# A minibinder for a GntR-type protein, edit by edit

A tyrosine on one of the target's helices marks this binding site, with acidic residues nearby and a nonpolar patch on the neighboring strands. The target is an HTH gntR-type domain-containing protein from Coriobacteriales, and the binder is a 65-residue minibinder.

Target sequence: MPSSSYGSKNNKTASKPALHLQLASALREKIYKREWVPGQRIPSENTLVKRYGISRGTVRKALSALIEEGLLKSIHGSGTFVEDHAISHPAGERPISFAQSLSQQGKQFVTVVQDKQLLNATLQVATQLHIPVDSPVMFIRRIRLVADEPIMCQEGFYPLKECPGLDTVDFTSESAFDAVQECSGRNVKTSHMRYVARVAGDEHGSYLGVDATAPVLLLEQTILLDDDTPVEWSYTWFKAGQEIVGIATQER

Starting binder: MSLKEQLKEVYLQIQEVMRKLREAGYKDEDLKKELKRLYKKFAKLAKEYGKEQGSKYYVAYSLSF

The predicted pose of the binder on its target:
């Protein structure tokens, strides 16, 4: 029993992952280590077959997994590319909206306002926005498409007493920051940001067109007006392959 | 049919697929594929609509449809 049990444990614990999972892991590391850079065309399936000495079917399974994770995209007739949806999210003293950031980078995008609701603030929302429980808030979910692919999903809560009329704004033509400043009569000054690495989950994976286990970067943000009044509390799921680029200066 | 009307139609299809996805616990692979197809159709129409309107930034669903 002891040696048989040990051998059985060794067999089970020594089992290799399927070849396509091994390949997917190796290719994922190339992407994370920037051996393959955003926007780069990766080697063809035939080249990968030759390079790794494995079947074409195995290569296709590995590539499909990375596409479902949001790390690669296949462009029919052109090949397979590392996703290039880099977001230049400023880490400066003054927040800039995502729409303004994409525009400043010369990127075209399309926004789908997937959901918009007028709600009474729950305890959590009220706490984050420094408003009484049951205060009127607007919830809005926006999905942004770049190169016809979803790259982010943003869910935000906005206090309507501080931003009168925000619920009537047409977000097809205005950034949320511009709308908030217009409705509040005050300037957006500060953003408190927390980034968390996690899996997409079933719901947001569906919004982003990735598997529920795909990695995402989750940004939690509280936006403050120039008098330190909170005006937005939001979560943004960024599809894998996105990056935040900025400079942070440490005070002495 | 105008580009704005075509956008509204595709938007309503997106909303219906998302409603069905929610009811299915977000685990229906055929609905996920349909959502991806509709995103591509919406983005194509939105780009054409933006060109018609002289916009270069973005076009999104208007809640005034």
């Amino acid at each position: 029993m002891p040696s048989s049990s040990y051998g059985s444990k060794n067999n089970k614990t020594a089992s290799k992952p399927a070849l396509h999972l091994q390949l997917a892991s190796a290719l994922r590391e190339k992407i994370y280590k920037r051996e393959w850079v955003p926007g780069q065309r990766i080697p063809s399936e035939n080249t990968l077959v030759k390079r790794y000495g494995i079947s074409r079917g195995t290569v296709r399974k590995a590539l499909s997994a990375l596409i479902e994770e949001g790390l690669l995209k296949s462009i029919h007739g052109s090949g397979t590319f590392v996703e290039d949806h880099a977001i230049s999210h400023p880490a400066g003293e003054r927040p800039i909206s995502f729409a303004q950031s994409l525009s400043q980078q010369g990127k075209q995008f399309v926004t789908v306002v997937q959901d918009k609701q007028l709600l009474n603030a729950t305890l959590q929302v009220a706490t984050q926005l420094h408003i009484p429980v049951d205060s009127p808030v607007m919830f809005i979910r926006r999905i942004r498409l770049v190169a016809d692919e979803p790259i982010m999903c943003q869910e935000g809560f906005y206090p309507l007493k501080e931003c009168p009329g925000l619920d009537t704004v047409d977000f097809t033509s205005e950034s949320a920051f511009d709308a908030v400043q217009e409705c509040s009569g005050r300037n957006v000054k500060t953003s408190h940001m927390r980034y968390v690495a996690r899996v997409a989950g079933d719901e947001h994976g569906s919004y982003l067109g990735v598997d529920a286990t795909a990695p995402v970067l989750l940004l939690e943000q509280t936006i403050l007006l120039d008098d330190d009044t909170p005006v937005e509390w939001s979560y943004t799921w960024f599809k894998a392959g996105q990056e935040i680029v900025g400079i942070a200066t440490q005070e002495r | 049919m105008s580009l704005k009307e075509q956008l509204k139609e595709v938007y309503l299809q997106i909303q219906e697929v998302m409603r069905k996805l929610r009811e299915a616990g977000y685990k229906d692979e055929d609905l996920k594929k349909e959502l991806k197809r509709l995103y591509k159709k919406f983005a194509k129409l939105a780009k054409e609509y933006g060109k018609e309107q002289g916009s270069k930034y973005y076009v999104a669903y208007s809640l005034s449809f």

That tyrosine is target Y207, its acidic neighbors are D202 and E203, and the patch includes V110, V112, I143 and L145. All structures and binding changes here come from computation, with nothing measured. Each candidate is made from the best design so far, the current lead, and compared with it.

## Along the binder's helices

The first candidate combines K36R and A43L in helix 2. K36 lies against target G209 and hydrogen-bonds to its backbone, while A43 rests on target D148. Introducing the pair sharply decreases predicted affinity. No reliable pose emerges, so crowding by the larger side chains is only a guess, and neither edit can be singled out.

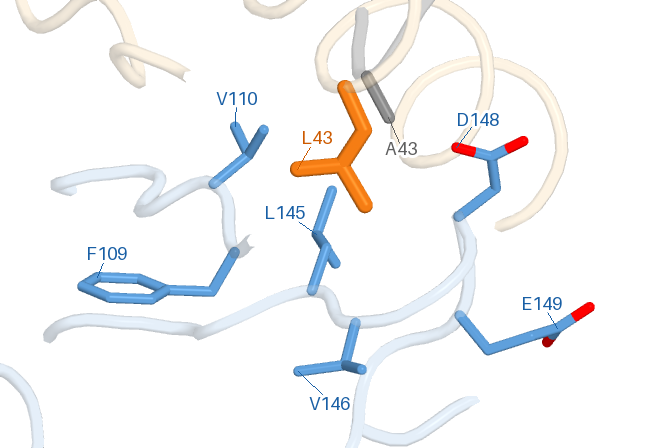
A43L overlaid on the earlier pose, with the old side chain gray, the new one orange and target residues such as L145 and D148 blue. Dashes in these pictures mark polar contacts in a single prediction; only those that persist from model to model count as bonds in the text.

Next come Y11F and K32R. In helix 1, Y11 sits against target V112 and hydrogen-bonds to the V113 backbone; in helix 2, K32 grazes target S206. The calculations indicate that the pair disfavors complex formation. The binder's placement is uncertain, but phenylalanine lacks tyrosine's hydroxyl, so a lost hydrogen bond may contribute.

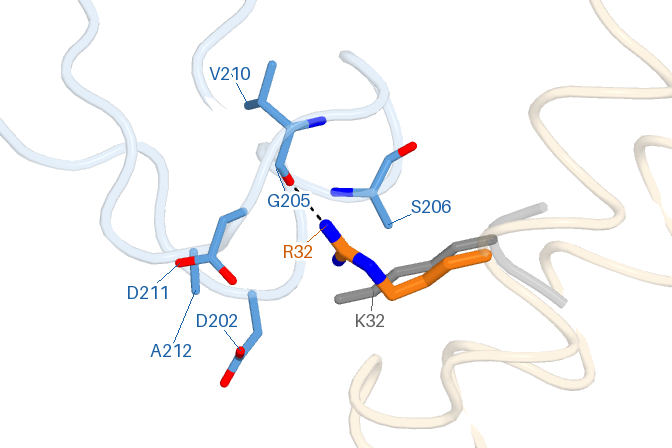
K32R near target D202, S206 and D211.

Another candidate pairs Y39V with Y57G. Y39, in helix 2, covers target I143, L145 and P150 and hydrogen-bonds to the Y207 backbone, while Y57, in the binder's tail, meets target S103. With both edits in place, the target is predicted to be engaged far worse than by the current lead. There is no dependable pose to inspect. Valine may be too short to reach the patch, and glycine may loosen the tail.

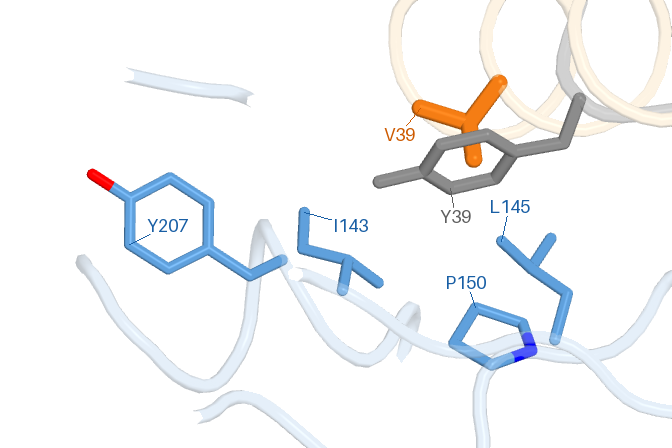
Y39V with target I143, L145, P150 and Y207.

K36F alone replaces the lysine that bonds to the backbone of target G209. Introducing it lowers predicted affinity. The pose is unresolved, but a phenyl ring offers neither a hydrogen-bond donor nor a positive charge, and either loss could matter.

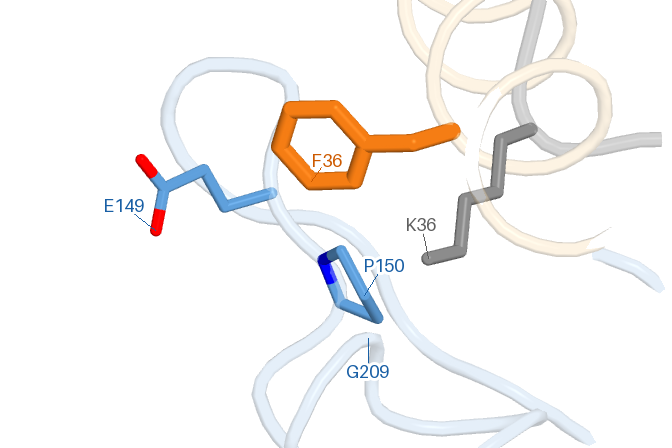
K36F beside target E149, P150 and G209.

M18K changes the helix 1 methionine that lies against target Q114 and Y207. By calculation, this edit strongly disfavors the complex. No trustworthy arrangement results, plausibly because a charged amine is costly to bury where a nonpolar side chain sat.

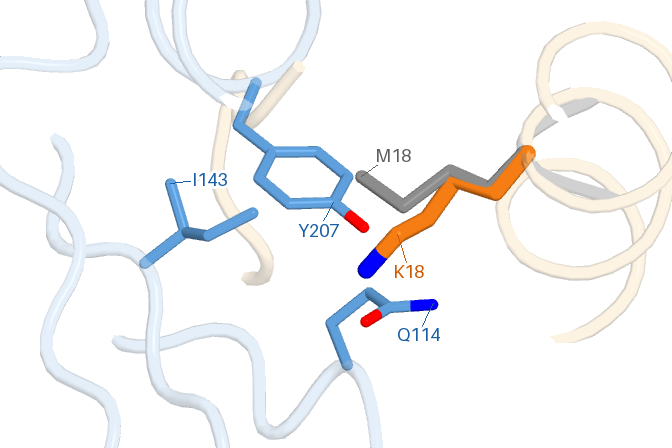
M18K overlaid on the earlier pose, with target Q114, I143 and Y207.

Y39R and A60V alter the tyrosine over the target's nonpolar patch and a tail alanine touching target T111. With these in place, modelled engagement is worse than for the current lead, still the starting design. The new contacts cannot be assigned. Arginine's charge probably suits the patch poorly, though A60V may share the blame.

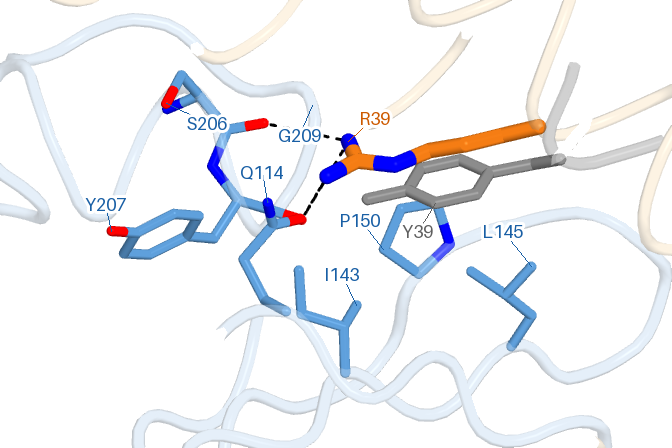
Y39R among target I143, L145, P150 and Y207.

## The connecting loop and the surface around target Y207

The next candidate carries Y26F and Y61S. Y26, in the loop between the helices, contacts target D202, E203 and S206, and its backbone hydrogen-bonds to that serine. Y61, in the tail, brushes target T111 and V113. Introducing both edits increases predicted affinity, and this candidate becomes the current lead.

F26 now lies against target D202, E203 and Y207, while S61 skims target T111 and T172. Binder R22 gains a hydrogen bond to target Y207, despite approaching the like-charged target R141. Removing the hydroxyl may let the ring and R22 settle around Y207, though this pair cannot apportion the credit.

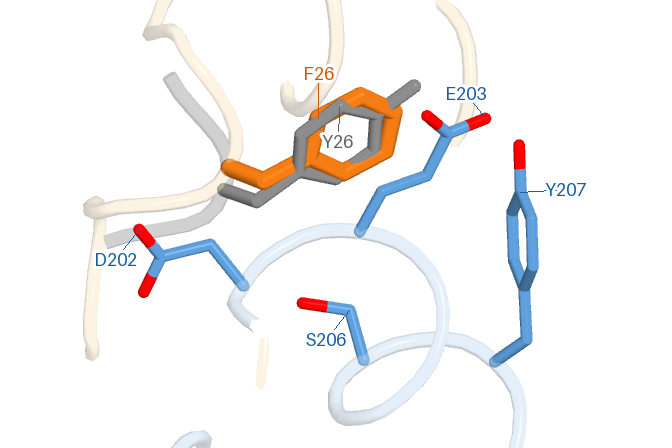
Y26F with target D202, E203, S206 and Y207.

Y39M replaces the ring that contacts target I143, L145, P150 and Y207 and bonds to the Y207 backbone. The calculations indicate that it strongly favors complex formation, so it is carried forward.

M39 itself touches only target I143, but other contacts shift. Binder K32 gains a salt bridge to target D202, and binder L35 and A43 reach target S206 and L145, respectively. Meanwhile, binder Q15, K27 and K36 lose some packing. A plausible reading is that methionine, longer than valine, uncharged unlike arginine and slimmer than tyrosine, reaches the patch while letting the whole helix seat better.

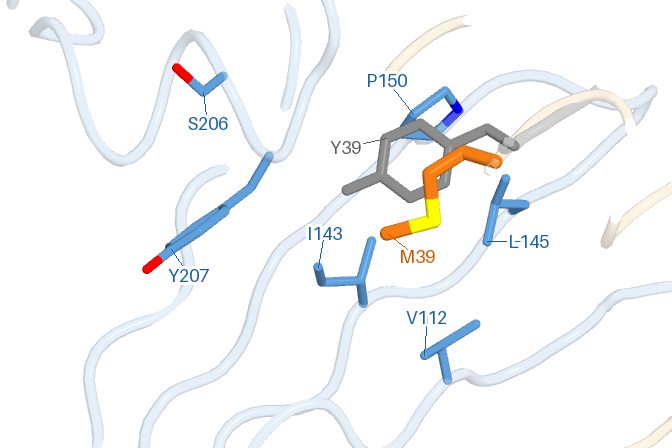
Y39M facing target V112, I143, L145 and Y207.

M18V shortens the side chain resting on target Q114 and Y207. With it in place, the target is predicted to be engaged better, and the edit joins the current lead. V18 keeps both partners, while binder L35 gains target Y207 and binder K36 regains target G209. Valine stays nonpolar, unlike lysine, and its compactness may let the surfaces draw closer.

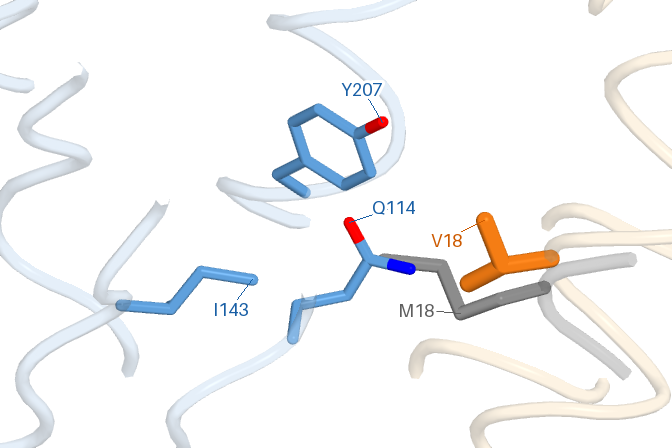
M18V near target Q114, I143 and Y207.

## The tail and the edges of the interface

Y58E and S62N both fall in the tail, where Y58 leans on target Q108 and S62 has no lasting partner. Introducing them leaves predicted affinity essentially unchanged, and neither is kept. E58 only grazes target Q108 and F109, and N62 grazes target D170, suggesting that the ring's packing adds little.

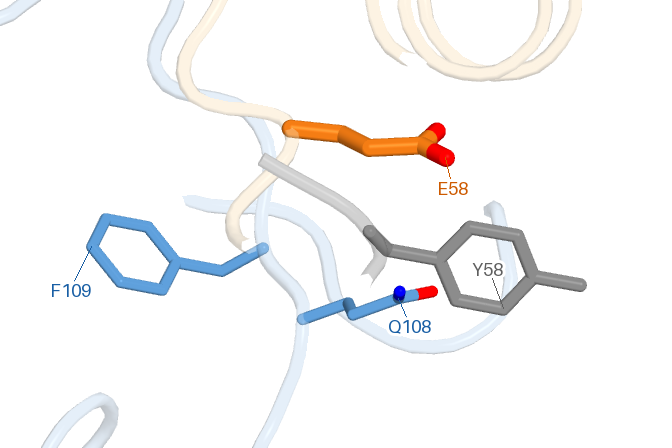
Y58E near target Q108 and F109, with the old binder overlaid on the new pose.

Q15L replaces a helix 1 glutamine that, in the current lead, contacts target Q114 and hydrogen-bonds to its backbone. The calculations indicate that this disfavors the complex. L15 still touches Q114 but cannot make the bond, and binder K36 and K47 lose their packing against target G209 and Q108, respectively. The amide probably helps hold the helix in position.

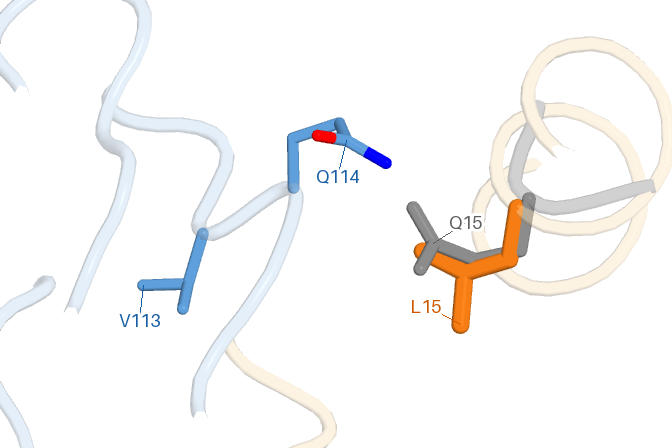
Q15L beside target V113 and Q114.

Y57V changes a tail tyrosine that by now has no consistent target contact. With valine there, modelled engagement about matches the current lead, which stays. V57 meets target F109 while binder K47 leaves target Q108, perhaps an even trade.

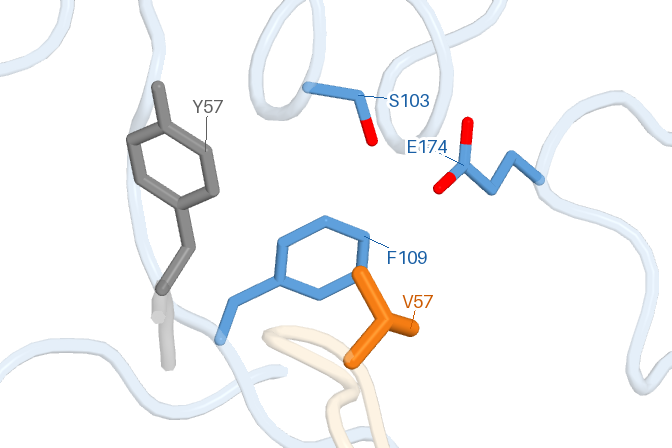
Y57V with target S103, F109 and E174, the old binder overlaid on the new pose.

S62N now appears alone, at the tail serine that lacks a steady partner. Introducing it leaves expected affinity about the same, so it is not adopted. N62 brushes target D170, apparently too lightly to matter, and binder K47 again loses target Q108.

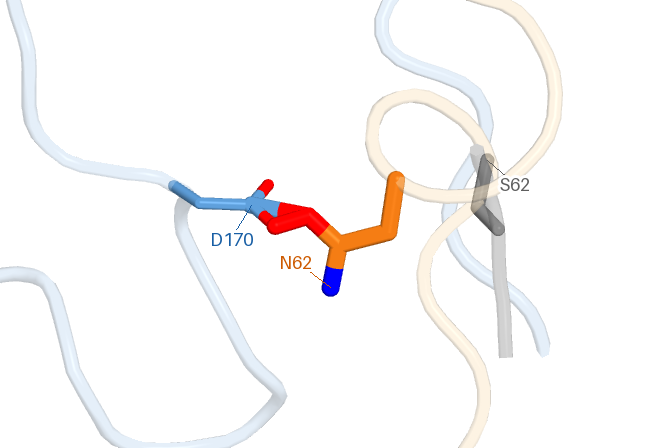
S62N near target D170, with the old binder overlaid on the new pose.

S64D puts an acid where a tail serine lightly touches target D170 and T172. The calculations find it roughly neutral toward complex formation, and the current lead stands. D64 sits near the like-charged target D170; solvent exposure or tail mobility may soften the repulsion.

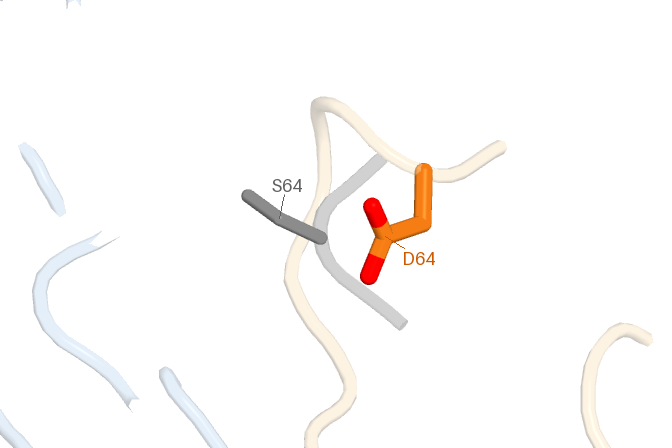
S64D, with no target residue near enough to draw.

F26Y restores a hydroxyl to the loop ring lying against target D202, E203 and Y207. With it in place, predicted engagement is worse than for the current lead. Y26 keeps both acidic contacts and hydrogen-bonds to target Y207, but binder R22 loses its own bond to Y207 and its salt bridge to target E203. The hydroxyl seems to displace a more useful partner, which supports a role for Y26F in the earlier paired gain.

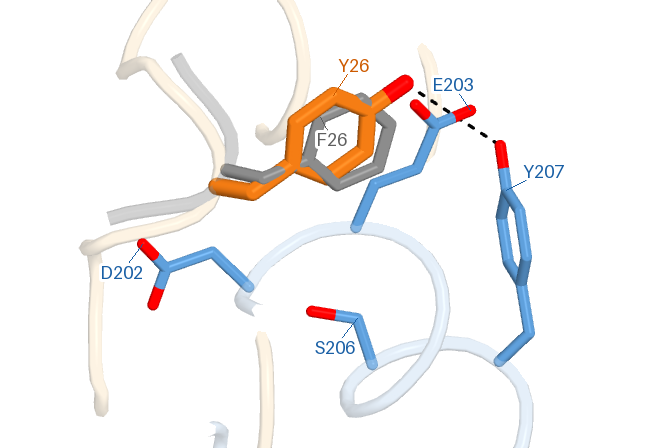
F26Y with target D202, E203, S206 and Y207.

## The whole interface

The best design carries M18V, Y26F, Y39M and Y61S and is predicted to bind far better than the start.

Final binder: MSLKEQLKEVYLQIQEVVRKLREAGFKDEDLKKELKRLMKKFAKLAKEYGKEQGSKYYVASSLSF

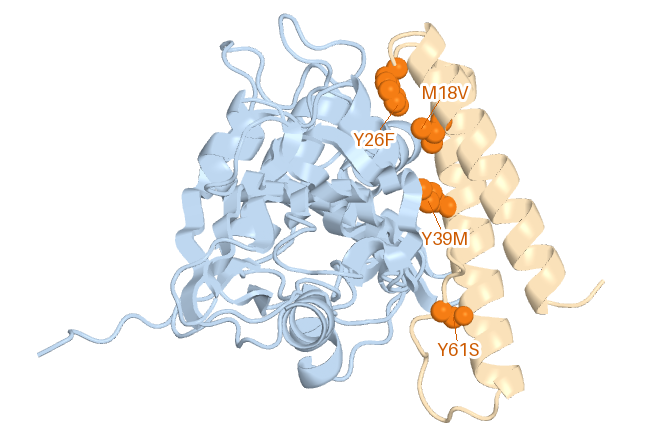
The final complex, with the target pale blue, the binder pale orange and side chains that differ from the start as orange spheres.

The predictions favor well-fitted nonpolar side chains around target Y207 and I143: a compact valine at binder position 18, a ring without a hydroxyl at 26 and a flexible methionine at 39. They also favor keeping the hydrogen bonds to the target backbone from Q15 and, less certainly, Y11, along with lysine at 36, which ends up paired with target E68.

In the final model, binder F42, A43 and A46 cover the target's nonpolar strand surface, while binder R22, K27, K32, K40 and K47 form salt bridges with its acids, though none of these is tested alone. Tail edits at 57, 58, 62 and 64 make little predicted difference in the later design. The predictions argue against lysine at 18, tyrosine at 26 or 39, leucine at 15 and phenylalanine at 36. On the weaker evidence of paired edits, they also discourage a short or charged side chain at 39 and extra bulk at 43.